Biochemist: This site mixes greasy side chains with charged ones, so a binder has to cover hydrophobic surface without stranding the polar groups beside it. The target is a bacterial DUF433 domain-containing protein, and the design is a 91-residue minibinder.

Target sequence: MSTTPETMTTYEHVQLDSKGVPVIVGTTMKVVELVMAQMAYGWSPEELHFQHPYLTLGQIHSALAYYWDHKEELDADIERRRQYAEDERRNAGLSPLAGKLHKQKFPS

Starting binder: GPPPSPEAMEEIMYFLAAEGFPNWALIVQDASAILEVLDDIPEEELEEMIAEEYTDPDDAREFIRIVEEYQPNTPPRRRLLRILRRILRRL

Here is the predicted structure of the unmutated complex.
Amino acid sequence: MSTTPETMTTYEHVQLDSKGVPVIVGTTMKVVELVMAQMAYGWSPEELHFQHPYLTLGQIHSALAYYWDHKEELDADIERRRQYAEDERRNAGLSPLAGKLHKQKFPS
Amino acid sequence: GPPPSPEAMEEIMYFLAAEGFPNWALIVQDASAILEVLDDIPEEELEEMIAEEYTDPDDAREFIRIVEEYQPNTPPRRRLLRILRRILRRL
Repeated sequence: MSTTPETMTTYEHVQLDSKGVPVIVGTTMKVVELVMAQMAYGWSPEELHFQHPYLTLGQIHSALAYYWDHKEELDADIERRRQYAEDERRNAGLSPLAGKLHKQKFPS
Repeated sequence: GPPPSPEAMEEIMYFLAAEGFPNWALIVQDASAILEVLDDIPEEELEEMIAEEYTDPDDAREFIRIVEEYQPNTPPRRRLLRILRRILRRL
């Protein structure tokens, strides 16, 4: 018996990966990554296409449609990823290079 | 404080997209720090500072991948990629 409910969607260009994350078929691009770009910069689908020329407009529109149909779930995923990134930043500590560059910008 | 700048929003998206590679958190810190000072430090000096820290080709390749995939296609991004590619060619 396949586990297809967790790996298939009704959106032609969107599938779930092995962790249940919506991705654009044939790429490593997660739906939430496109959404974050749109939210952060206010990019239209045409601008998303300009920024990601390896994607088709069909793929972009399908991913955005998927997001709006699953908004509550994907917004929660975005927040988990933000929290994960913050925790990993804290655990990694300050990069030596980042520290050197900060001194160059704010000498005192 | 003031609302997030476009650079801060780029940083947030970059952090949310980064995953899976050892040292990705350090790479993301470095990308953010470099983009903040790109216009403030002579390019040759900046390239040398980066090259001192990125001596493993796998780290340099992953840095390029993260910037290519997750930073907006802007003049600062293109300048950073040129610097990183020069560094990789030297390794």

Structural biologist: Every structure and outcome here is a computed prediction, untested by experiment. Each step makes one or more replacements in the running best and is compared with it.

Biochemist: What does L16N do in the binder's first helix?

Structural biologist: It scores above the starting design and becomes the running best. Leu16 has no consistent target contact, whereas Asn16 rests against the target's Glu33. A small polar amide plausibly makes a better neighbour for a carboxylate than a hydrocarbon does.

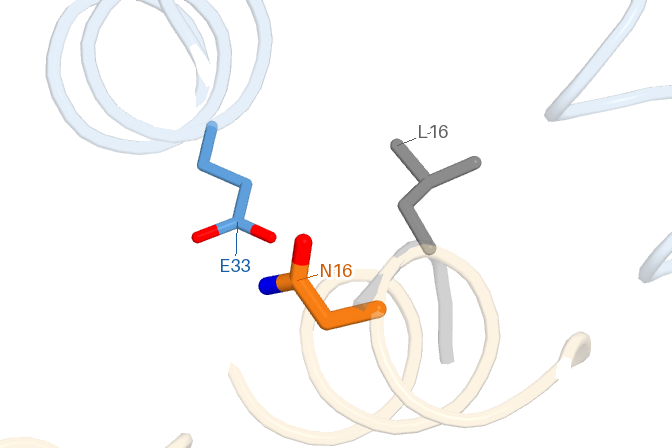
L16N beside the target's Glu33, with the old binder overlaid on the new pose, the old side chain gray, the new one orange and target residues blue. These views use one predicted model apiece and draw its polar contacts as dashes; the text counts only contacts that most of the models share.

Biochemist: And I12V, one turn earlier?

Structural biologist: That scores above the running best and is kept. Ile12 touches the target's Met36, Ala40 and Tyr41, while Val12 retains only Tyr41. Elsewhere, the binder's Gln29 reaches target Ala98. Losing a carbon may let the helix settle more comfortably, though the contacts don't establish that.

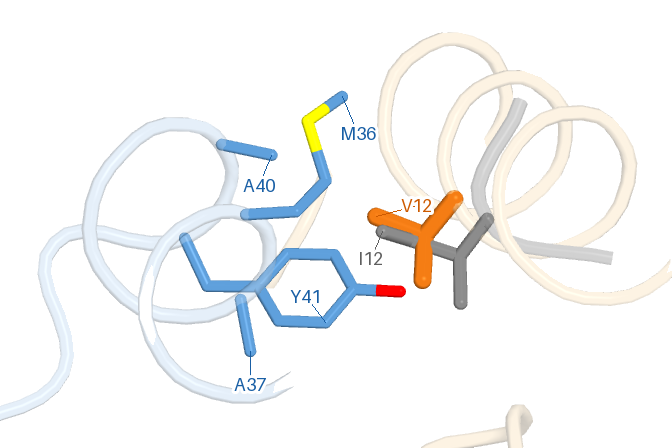
I12V with the target's Met36, Ala37, Ala40 and Tyr41.

Biochemist: How do Y14Q and Q71A fare together?

Structural biologist: The pair scores far above the running best, and both carry forward. In the first helix, Tyr14 lies against the target's Arg89; the slimmer Gln14 keeps that contact and adds Ala85. Loop position 71 has no lasting contact in either form. Binder Ala33 picks up target Leu101, while binder Leu26 and Gln29 lose Ala92 and Ala98, respectively. Glutamine may fit this partly polar surface better, but neither replacement can take the credit alone.

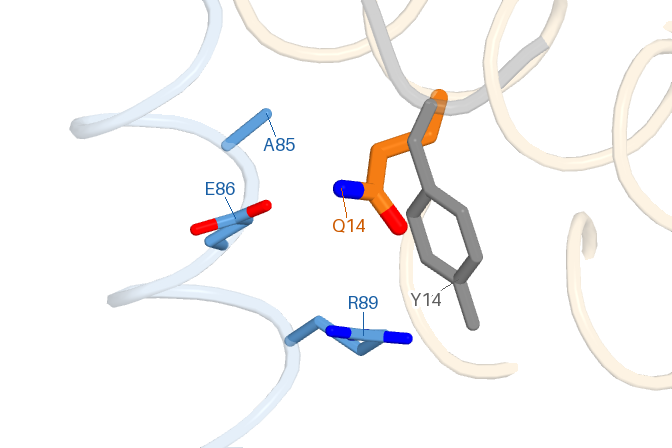
Y14Q near the target's Ala85, Glu86 and Arg89.

Biochemist: F15Y adds a hydroxyl in the same helix. What follows?

Structural biologist: The design scores far below the running best, so Phe15 stays. Its ring sits among the target's Val32, Met36, Ile78, Arg81 and Arg82. Tyr15 gains Lys30 and a backbone hydrogen bond with Arg81 but loses Arg82. Other contacts shift too: despite some gains, binder Ala8 and Met9 come off target Ala40 and Tyr41, and binder Glu11 loses its salt bridge to Arg82. I infer that this largely nonpolar pocket accommodates the hydroxyl only by disturbing the helix.

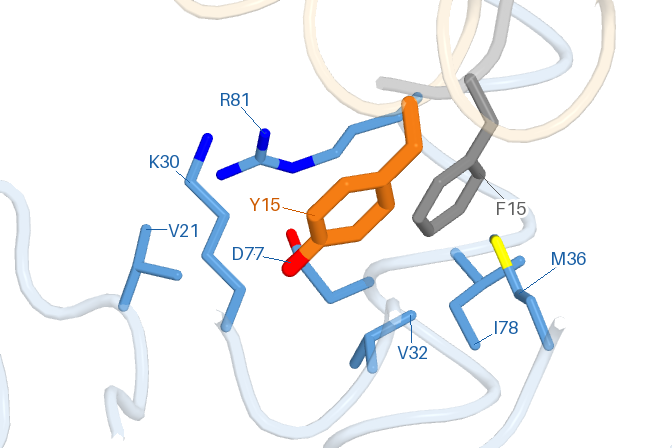
F15Y among the target's Val21, Lys30, Val32, Met36, Asp77, Ile78 and Arg81.

Biochemist: What about two methionines in that helix, A8M and N16M?

Structural biologist: They score below the running best and are dropped. Met8 touches the target's Ala40 and Tyr41, as Ala8 does, and Met16 touches Glu33, as Asn16 does. Binder Phe15 also reaches Glu33. The longer chains find no new partners, and a nonpolar group returns beside an acid, but either replacement could be responsible.

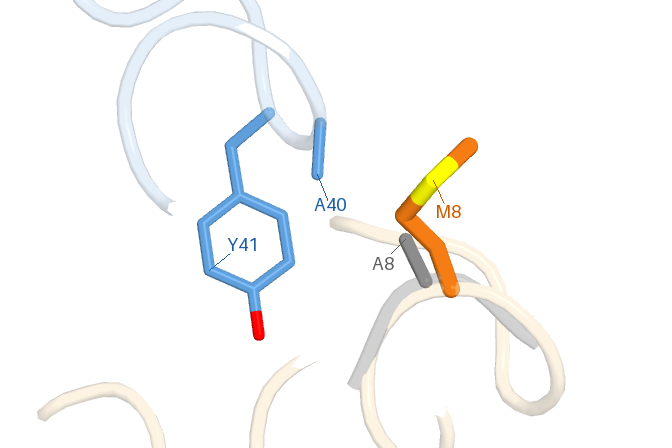
A8M against the target's Ala40 and Tyr41.

Biochemist: Does M9R change anything?

Structural biologist: It scores about level, so the running best stands. Met9, in the first helix, leans on the target's Tyr41, which Arg9 only grazes. That particular contact seems dispensable.

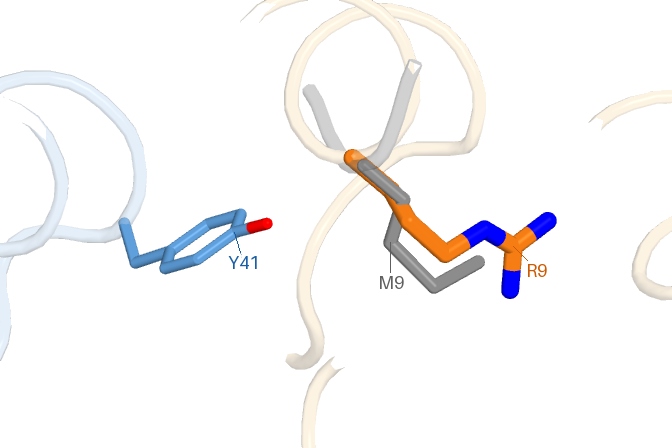
M9R beside the target's Tyr41.

Biochemist: What comes of A25G in the second helix with L46W in the third?

Structural biologist: This step scores far below the running best and is discarded. Ala25 brushes the target's Glu88, Arg89 and Ala92, and Gly25 loses even that. Trp46 presses on target Leu101, which Leu46 hardly reaches. Binder Leu26 regains Ala92, but binder Gln14 loses Arg89 and Met49 loses Leu97. Glycine may loosen its helix, or tryptophan may crowd its neighbours; the step can't separate these possibilities.

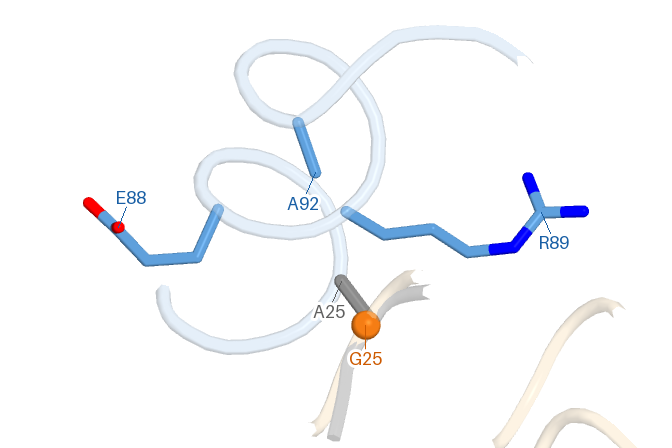
A25G near the target's Glu88, Arg89 and Ala92.

Biochemist: And Q29M with D30E, side by side in the second helix?

Structural biologist: Together they score below the running best, and neither is kept. Gln29 lies along the target's Leu94 and Ser95 and hydrogen-bonds to the backbone of Gly93 and Ser95. Met29, lacking the amide, only skims that region. Glu30 preserves Asp30's hydrogen bond to target Ser95 and contact with Leu97, but loses the bond to Ala98's backbone. Binder Ala33 also leaves target Leu101. Exposed backbone needs polar partners, so the lost bonds are a plausible cause.

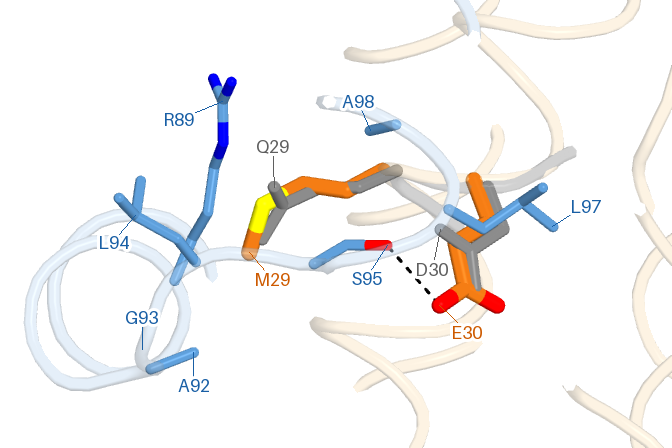
Q29M and D30E with the target's Arg89, Ala92, Gly93, Leu94, Ser95, Leu97 and Ala98.

Biochemist: What does D30E do alone?

Structural biologist: It also scores below the running best, so Asp30 remains. Again, Glu30 holds the target's Ser95 and Leu97 but misses the Ala98 backbone, and a few contacts shuffle elsewhere. The charge is unchanged, which suggests that aspartate's shorter reach positions the carboxylate better. Since this replacement costs something by itself, the previous step doesn't tell us what Q29M costs.

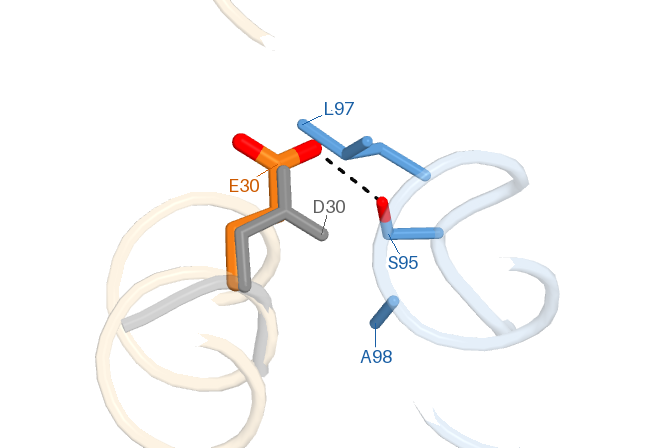
D30E with the target's Ser95, Leu97 and Ala98.

Biochemist: How about A18P, late in the first helix?

Structural biologist: Proline scores below alanine and isn't adopted. Ala18 nestles against the target's Tyr84 and Ala85, whereas Pro18 has no stable contact, although binder Gln14 gains a hydrogen bond to target Arg89. Proline lacks the backbone NH that a helix uses, so it may distort this turn.

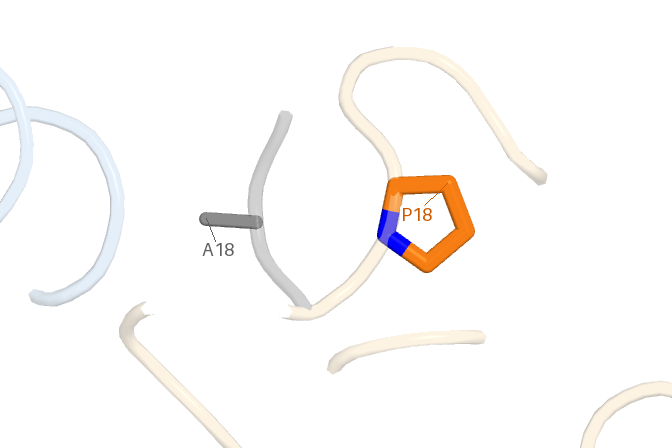
A18P, with the old binder overlaid on the new pose and no target residue near enough to draw.

Biochemist: What happens with E36D in the second helix?

Structural biologist: The two versions score about the same, and Glu36 stays. It scarcely meets the target's Lys105, while Asp36 forms a salt bridge with it. Exposed ion pairs compete with water, which may explain why this one brings no clear gain.

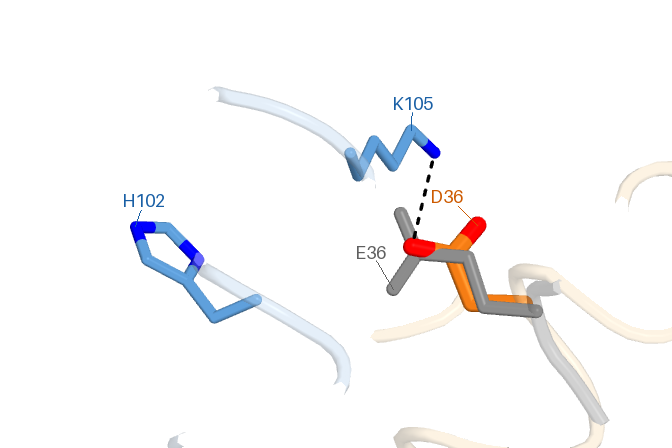
E36D near the target's His102 and Lys105.

Biochemist: And G1A, at the binder's amino terminus?

Structural biologist: It scores on a par with the running best and isn't kept. Gly1 makes a backbone hydrogen bond with the target's Glu47; Ala1 just brushes Tyr41, Gly42, Trp43 and Glu47. A chain end is often mobile, so that bond may count for little.

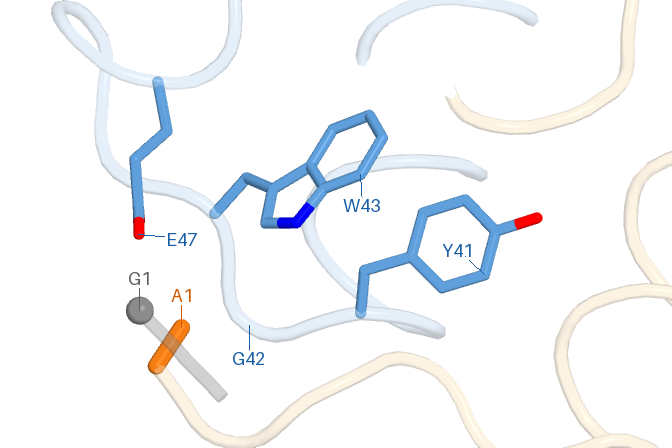
G1A near the target's Tyr41, Gly42, Trp43 and Glu47.

Biochemist: E11M takes a charge off the first helix. How does it compare?

Structural biologist: It scores roughly level, leaving the running best unchanged. Glu11 touches the target's Met36 and pairs with Arg82. Met11 rests on Ala40 instead, and binder Gln14 loses target Arg89. Either the new packing compensates or the salt bridge contributes little.

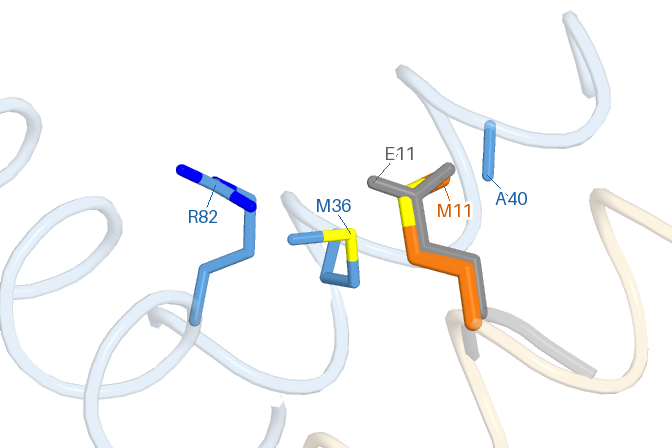
E11M with the target's Met36, Ala40 and Arg82.

Biochemist: What about F15R?

Structural biologist: Arginine scores far below phenylalanine and is rejected. Arg15 keeps the target's Met36 and Arg82 but gives up Val32, Ile78 and Arg81, and brings its positive charge close to Arg82's. Binder Glu11 loses Met36 and Arg82, and binder Gln14 loses Ala85. Together with the tyrosine result, this suggests a pocket that prefers a plain nonpolar ring.

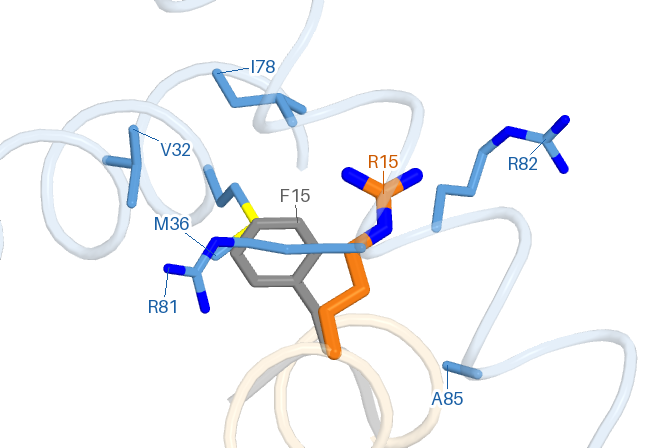
F15R among the target's Val32, Met36, Ile78, Arg81, Arg82 and Ala85.

Biochemist: Where does the combination of E45S and P72Y land?

Structural biologist: It scores below the running best, so both are left out. In the third helix, Glu45 hydrogen-bonds to the target's Gln104, which the shorter Ser45 doesn't reach. Pro72, in a loop, sits against target Tyr41 and Trp43; Tyr72 keeps Trp43 but trades Tyr41 for Gln51. Binder Met9 loses Tyr41 too. Either replacement could account for the drop.

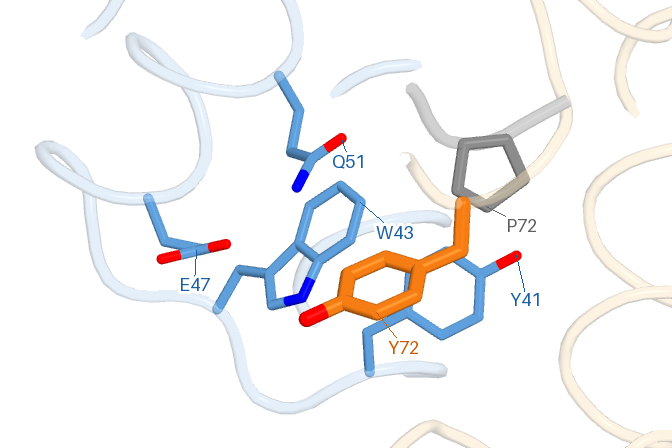
P72Y with the target's Tyr41, Trp43, Glu47 and Gln51.

Biochemist: And Y54W, in the loop after the third helix?

Structural biologist: It scores much like the running best, and Tyr54 is retained. Either ring only glances off the target's Leu97, so the extra bulk seems to have little to cover. Binder Ala71 and Asn73 gain contacts with target Gln51 and Phe50, while binder Gln14 loses Arg89, with no clear net effect.

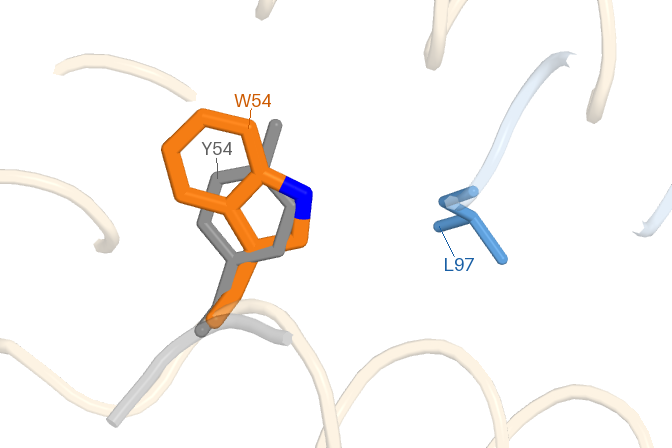
Y54W near the target's Leu97.

Biochemist: How do V12L and N73Q compare?

Structural biologist: The pair scores below the running best and is set aside. Leu12 adds the target's Met36 and Ala37 to Val12's contact with Tyr41. In the loop, Gln73 keeps Asn73's backbone hydrogen bond with target Gln51 and also lies against it. Binder Glu36 gains contact with Lys105. These added contacts don't explain the drop. Crowding at position 12 would fit valine's advantage over isoleucine, but leucine's effect isn't isolated.

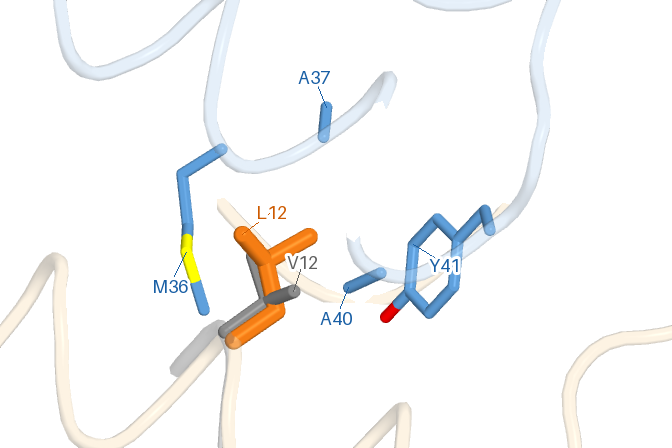
V12L with the target's Met36, Ala37, Ala40 and Tyr41.

Biochemist: What does P72G do?

Structural biologist: It scores far below the running best, so Pro72 stays. Proline's ring rests on the target's Tyr41 and Trp43, whereas Gly72 makes only faint contact with Trp43 and Gln51. Binder Gln14 also loses target Arg89. Proline probably supplies both a surface for the aromatic rings and a stiff loop, and glycine offers neither.

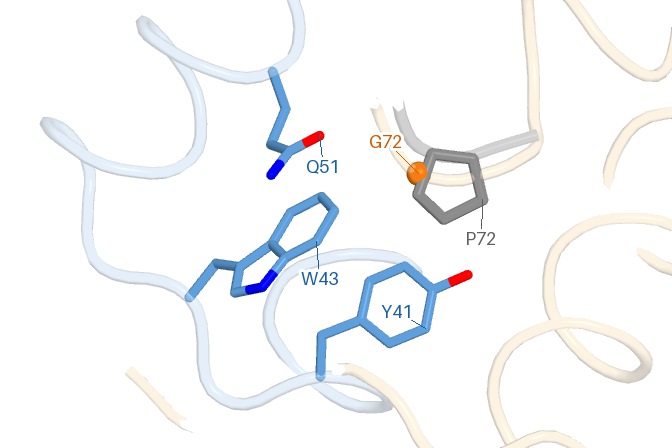
P72G near the target's Tyr41, Trp43 and Gln51.

Biochemist: Which design is best overall?

Structural biologist: The one carrying L16N, I12V, Y14Q and Q71A. It scores far above the start, and its interface is predicted with confidence.

Final binder: GPPPSPEAMEEVMQFNAAEGFPNWALIVQDASAILEVLDDIPEEELEEMIAEEYTDPDDAREFIRIVEEYAPNTPPRRRLLRILRRILRRL

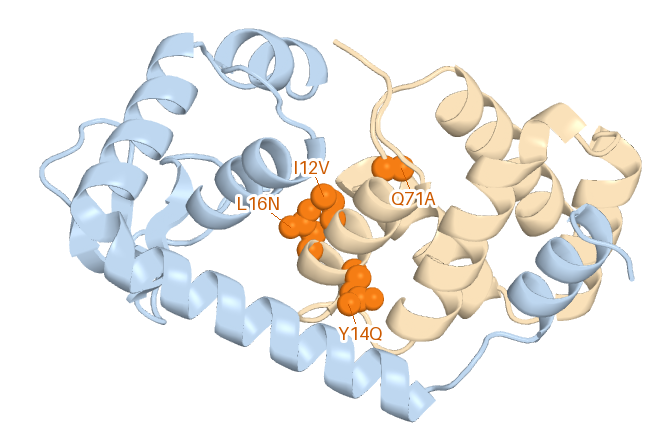
The final complex, with the target pale blue, the binder pale orange and side chains that differ from the start shown as orange spheres.

Biochemist: So what does this target want from a binder?

Structural biologist: The predictions favor Phe15 in the pocket around the target's Val32, Met36 and Ile78, and Pro72 against its Tyr41 and Trp43. The binder's first helix does best with compact side chains: Val12 at target Tyr41, polar Asn16 by Glu33 and Ala18 on Tyr84 and Ala85. Gln14 is favored together with Ala71.

In the second helix, the short acid Asp30 suits the target's Ser95 and the Ala98 backbone, with Gln29 bonding alongside. The binder's Ala33, Ile34 and Met49 cover target Leu101, and its Glu19, Asp40 and Glu53 meet positive charges, though none of these is varied. Binder positions 1, 9, 11, 36 and 54 tolerate the replacements tried.

The predictions argue against tyrosine or arginine at binder position 15, proline at 18, glutamate at 30 and glycine at 72, and against adding bulk merely to make more contacts.